# Mutating a minibinder against a Bacillaceae JAB domain-containing protein

The starting design was a 66-residue minibinder that laid its second and third helices against a JAB domain-containing protein from Bacillaceae. All structures and binding effects here were computed, not measured.

Target: MIFLSNNNGKLKISDHALQTMLGYRQIGKKDLEAGGILVGRWILDSNDVVVDDVSTPMPNDIRKRCFFKRNQKEHQQFLLQKWIESNGTQNYLGEWHTHPEPSPTPSPHDRKEWKRIIKEITGVDRLFFIIVGTEKIKAWEVSSLNGKIITLTLMERS

Starting design: DMLKNILKEVKKDLGADDMDSDKFMKEFQKENGKPIKEAAKNKSEEELYEIIFKIMKNFAKRYLGL

Binder residues Pro35, Ile36, Ile51 and Ile55 gathered around Trp83 on a target helix. The binder's Glu31, Asn32 and Asn58 hydrogen-bonded to target Asn91, Trp83 and the Asn87 backbone, respectively. Below, residues belong to the binder unless marked as the target's.

## Variant 1

Lysine 30 to threonine changed a helix 2 residue resting on target Gly123. It probably made no difference to predicted binding and was not kept. Thr30 only grazed target Thr122 and Gly123, while Arg62 picked up target Leu44, perhaps in compensation.

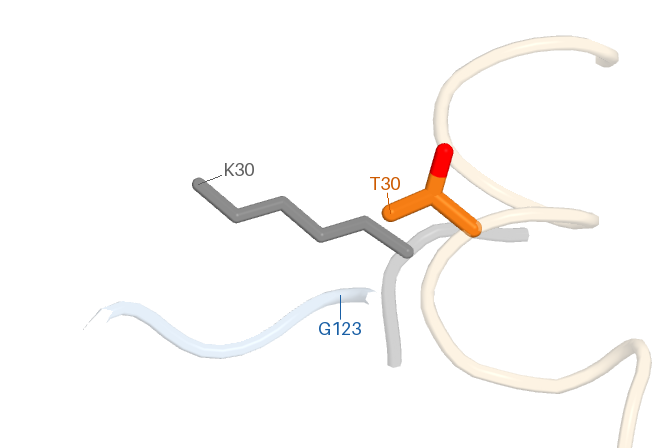
Lysine 30 to threonine beside target Gly123, with the old side chain gray, the new one orange and target residues blue. Throughout, dashed lines are the polar contacts of just the one model drawn; the text goes by what most predictions agree on, which may be fewer bonds.

## Variant 2

This combined glutamate 9 to lysine, glutamate 31 to isoleucine and alanine 39 to leucine. Glu9 had no lasting contact, Glu31 bonded to target Asn91, and Ala39 lay against target Leu80. Predicted binding went down, so the start remained the running best. No reliable pose emerged to show which mutation was responsible.

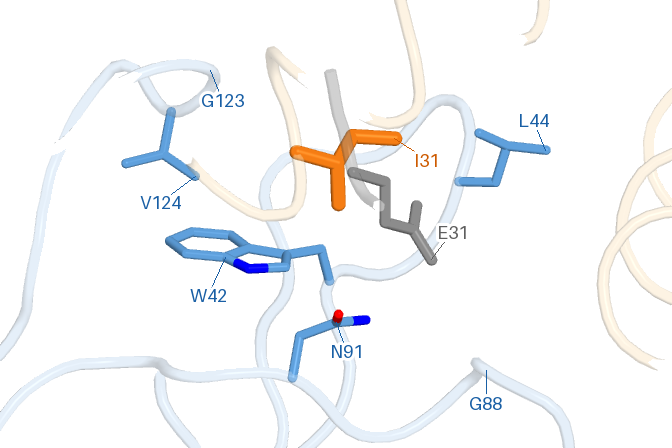
Glutamate 31 to isoleucine, overlaid on the earlier pose, near target Trp42, Leu44 and Asn91.

## Variant 3

Next came lysine 30 to leucine, alanine 39 to leucine and isoleucine 55 to asparagine. The first two sites touched target Gly123 and Leu80, while Ile55 spanned target Trp83, Asn87 and Gly88. The modeling suggested looser binding, and the set was dropped. Its placement was uncertain. Leu39 had now appeared in two losses, though never alone.

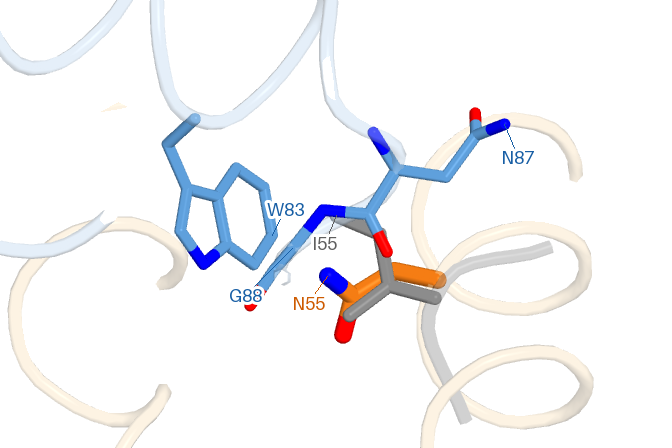
Isoleucine 55 to asparagine beside target Trp83, Asn87 and Gly88.

## Variant 4

Isoleucine 51 to glutamine altered a helix 3 residue packed against target Trp83 and Ile84. Computed binding fell, and Ile51 stayed. The variant had no dependable pose, but a polar amide plausibly suited this greasy patch poorly.

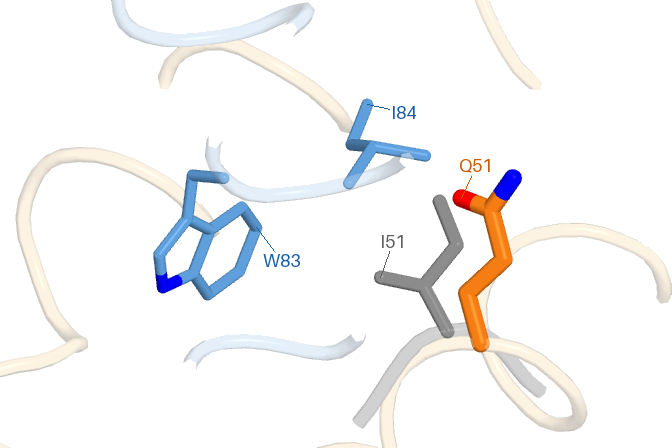
Isoleucine 51 to glutamine beside target Trp83 and Ile84.

## Variant 5

Isoleucine 55 to alanine shortened the helix 3 side chain lying across target Trp83, Asn87 and Gly88. The interface was predicted to strengthen, making this the running best.

Ala55 touched only target Trp83. Lys54 gained target Asn87, Asn58 gained target Thr89, and Glu38 moved from target Gln76 to Leu80. A methyl group may have let the helix settle more comfortably against the target loop.

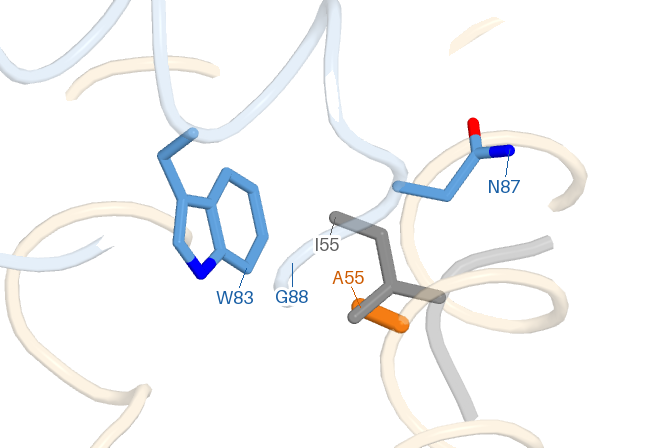
Isoleucine 55 to alanine beside target Trp83, Asn87 and Gly88.

## Variant 6

Lysine 34 to tyrosine replaced a helix 2 residue that just brushed target Gln76. It probably impaired binding, going by the prediction, and was set aside. Without a trustworthy pose, the contacts offered no explanation.

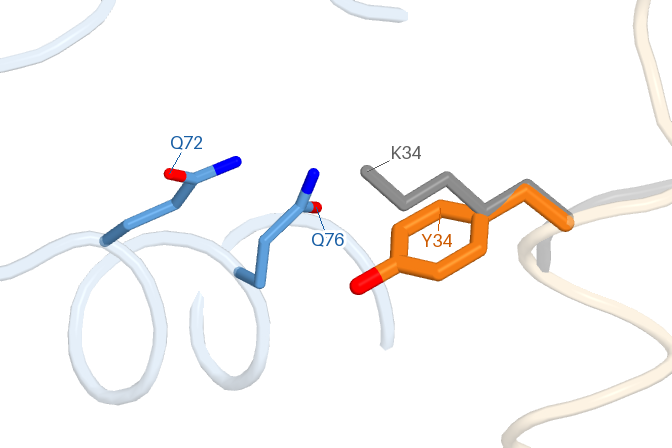
Lysine 34 to tyrosine, overlaid on the earlier pose, near target Gln72 and Gln76.

## Variant 7

Here lysine 34 to tyrosine came with lysine 43 to phenylalanine and asparagine 58 to serine. Lys34 and the loop residue Lys43 skimmed target Gln76 and Ile84, respectively. Asn58 bonded to the target's Asn87 backbone and touched its Thr89. Predicted binding moved upward, and all three were carried forward.

Tyr34 hydrogen-bonded to target Gln76 and nestled against target Leu79, Tyr92 and Ile121. Phe43 covered target Ile84, while Ser58 made little contact. Lys30 also gained a salt bridge to target Asp125, and Glu31 reached target Trp42. Since tyrosine alone had lost, its fit apparently depended on one or both companions.

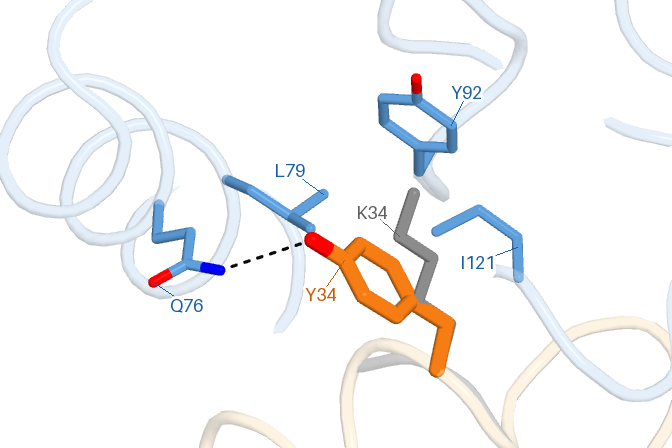
Lysine 34 to tyrosine, with the old binder overlaid on the new pose, near target Gln76, Leu79, Tyr92 and Ile121.

## Variant 8

This variant took glutamate 31 to valine, asparagine 42 to leucine and alanine 55 to glutamine. Glu31 touched target Trp42, Asn42 bonded to target Gln77 and touched its Leu80, and Ala55 met target Trp83. The modeling suggested much looser binding, and none was kept. No clear pose formed. Crowding at 55 or a lost hydrogen bond at 42 could have contributed.

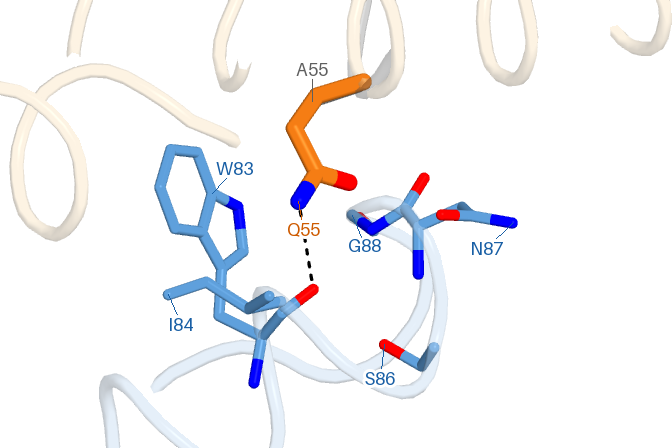
Alanine 55 to glutamine near target Trp83, Asn87 and Gly88.

## Variant 9

Glutamate 38 to leucine changed a helix 2 residue lying against target Gln76 and Leu80. Computed binding rose sharply, giving a new running best. Leu38 packed against target Gln76 and Leu79. The likely gain came from replacing a charge, costly to bury, with hydrocarbon beside the target's leucines.

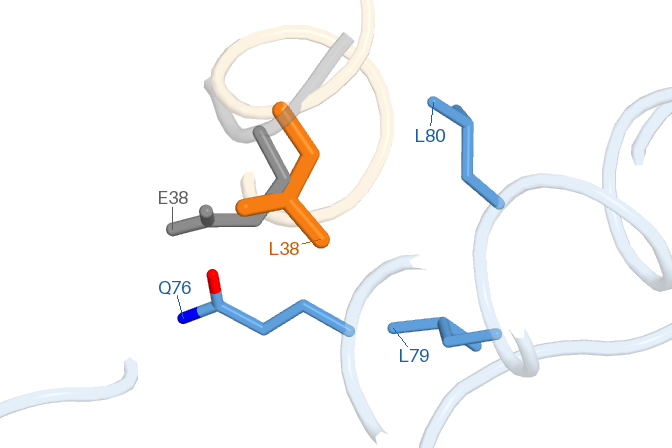
Glutamate 38 to leucine beside target Gln76, Leu79 and Leu80.

## Variant 10

Glutamate 31 to isoleucine, leucine 38 to glutamate and alanine 55 to isoleucine came together. On the target, the first site touched Trp42, the second Gln76 and Leu79, and the third Trp83. The interface was predicted to become much weaker, so the running best stood.

Ile31 still met target Trp42. Glu38 hydrogen-bonded to target Gln76 but gave up its Leu79, Ile55 again reached target Asn87 and Gly88, and Phe43 lost target Leu80. Undoing two earlier gains probably explained the drop.

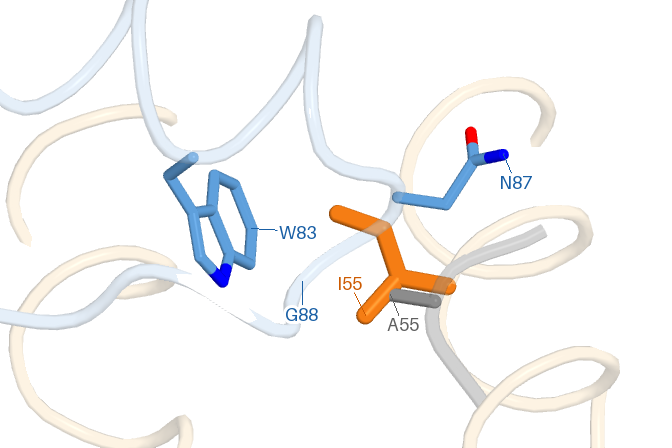
Alanine 55 to isoleucine beside target Trp83, Asn87 and Gly88.

## Variant 11

Asparagine 42 to lysine replaced the helix 2 amide that bonded to target Gln77 and leaned on target Leu80. Predicted binding was probably unaffected, and Asn42 stayed. Lys42 hardly reached either partner, suggesting those contacts were dispensable.

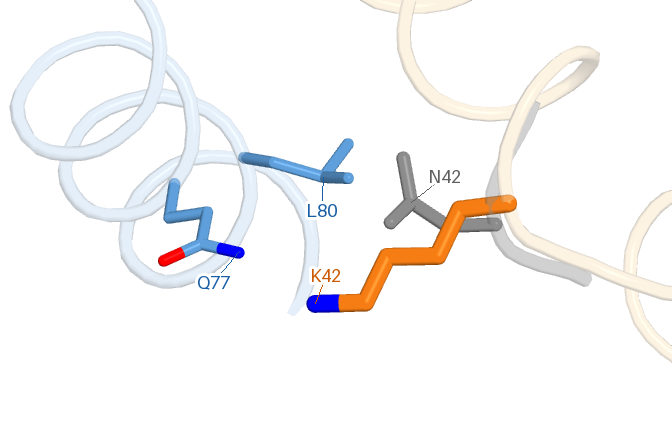
Asparagine 42 to lysine beside target Gln77 and Leu80.

## Variant 12

Alanine 55 to leucine enlarged a side chain that touched target Trp83. Predicted binding went steeply downward, and alanine was retained. Like isoleucine, leucine extended to target Asn87 and Gly88, so those extra contacts likely reflected crowding against the loop.

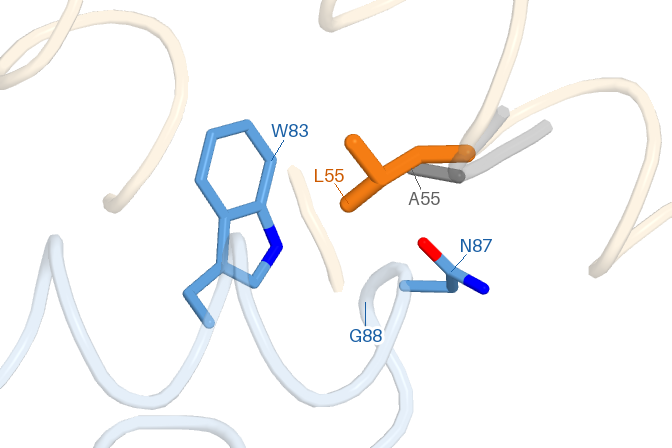
Alanine 55 to leucine beside target Trp83, Asn87 and Gly88.

## Variant 13

Helix 2 received glutamate 27 to lysine, glutamate 31 to isoleucine and proline 35 to alanine. Glu27 had no consistent partner, Glu31 touched target Trp42, and Pro35 touched target Trp83. The modeled complex suggested tighter binding, and this became the running best.

Lys27 formed a salt bridge with target Asp45, Ile31 and Ala35 kept their tryptophan contacts, and Asn32 gained a hydrogen bond to target Asn91. Charge pairing, greasier packing and removing a proline from a helix could each have helped, but none was isolated.

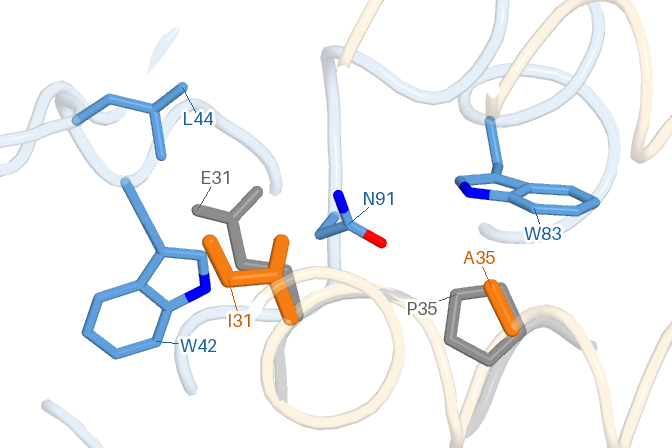
Glutamate 31 to isoleucine and proline 35 to alanine near target Trp42, Leu44, Trp83 and Asn91.

## Variant 14

This combined tyrosine 34 to leucine, isoleucine 36 to methionine and alanine 39 to tryptophan. Tyr34 engaged target Gln76, Leu79, Tyr92 and Ile121, Ile36 sat on target Trp83, and Ala39 grazed target Leu80 and Trp83. Computed binding fell heavily, and the set was discarded. The pose was unresolved, leaving the lost tyrosine and the bulk at 39 as suspects only.

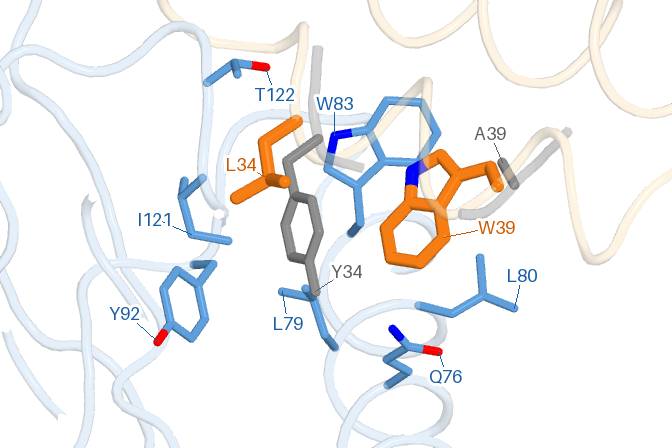
Tyrosine 34 to leucine and alanine 39 to tryptophan near target Gln76, Leu79, Leu80, Trp83 and Tyr92.

## Variant 15

Alanine 35 to phenylalanine put a ring where a methyl met target Trp83. The interface was predicted to become far weaker, so Ala35 stayed.

Phe35 touched target Leu79, Trp83 and Asn91. However, Ile31 lost target Trp42, Asn32 lost its bond to target Asn91, and Tyr34 lost target Leu79. The ring seemingly made room at its neighbors' expense.

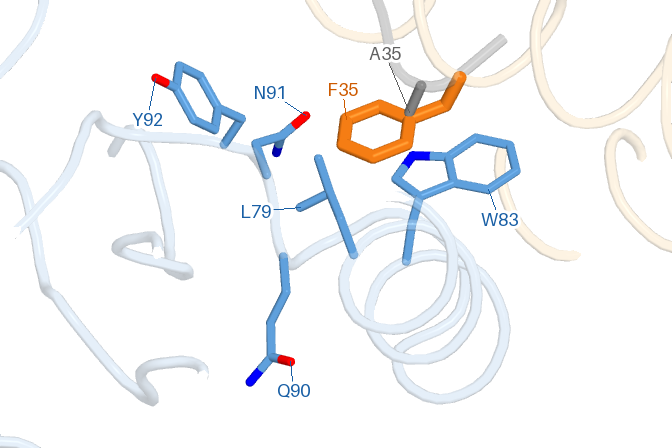
Alanine 35 to phenylalanine near target Leu79, Trp83 and Asn91.

## Variant 16

Asparagine 5 to aspartate, aspartate 17 to glutamate and phenylalanine 53 to tyrosine changed helix 1, a loop and helix 3. None of these sites held a target contact. Modeled binding probably did not change, and the mutations were not kept. The new residues also stayed off the interface, which likely explained the result.

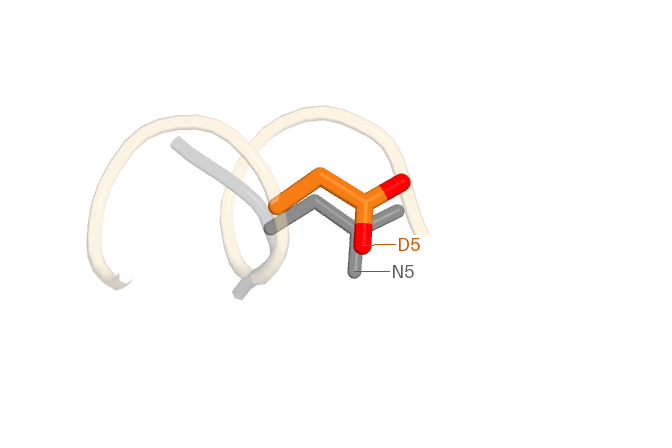
Asparagine 5 to aspartate, with no target residue close enough to draw.

## Variant 17

Tyrosine 63 to phenylalanine removed a hydroxyl from a helix 3 residue lightly touching target Leu44. Predicted binding held level, and Tyr63 stayed. Phe63 packed against target Leu44, apparently to little benefit.

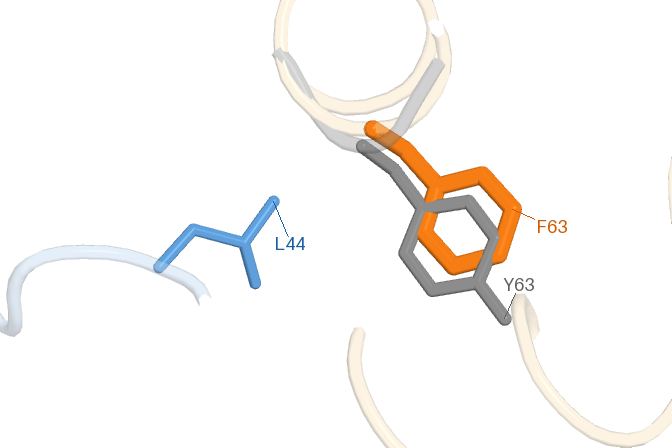
Tyrosine 63 to phenylalanine beside target Leu44.

## What the predictions favored

The overall best was variant 13, which had a confidently modeled interface and was predicted to bind far better than the start.

Final design: DMLKNILKEVKKDLGADDMDSDKFMKKFQKINGYAIKLAAKNFSEEELYEIIFKAMKSFAKRYLGL

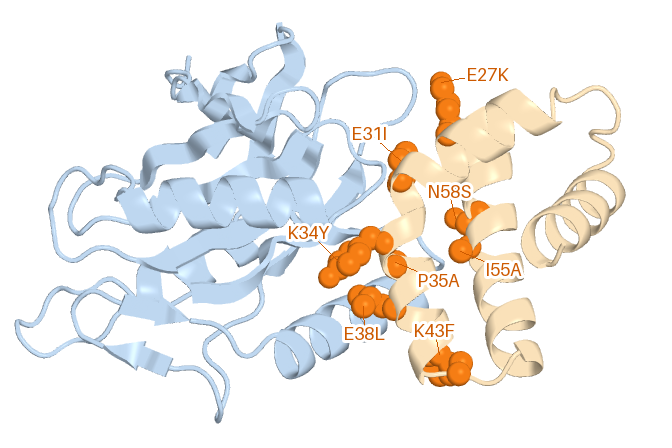
The final complex, with the target pale blue, the binder pale orange and side chains that differ from the start as orange spheres.

The predictions favored a hydrophobic face along the target helix from Gln76 to Ile84. Single mutations gave the clearest support to leucine at 38, isoleucine at 51, and small side chains at 35 and 55 beside target Trp83.

Other features won only in groups: Tyr34 against target Leu79, Tyr92 and Ile121, Phe43 over target Leu80 and Ile84, and Ile31 on target Trp42. Lys27 and Lys30 complemented the target's Asp45 and Asp125, though neither salt bridge was tested alone.

The things to avoid, as modeled, were bulk at 35 or 55, a negative charge at 38 and a polar amide at 51.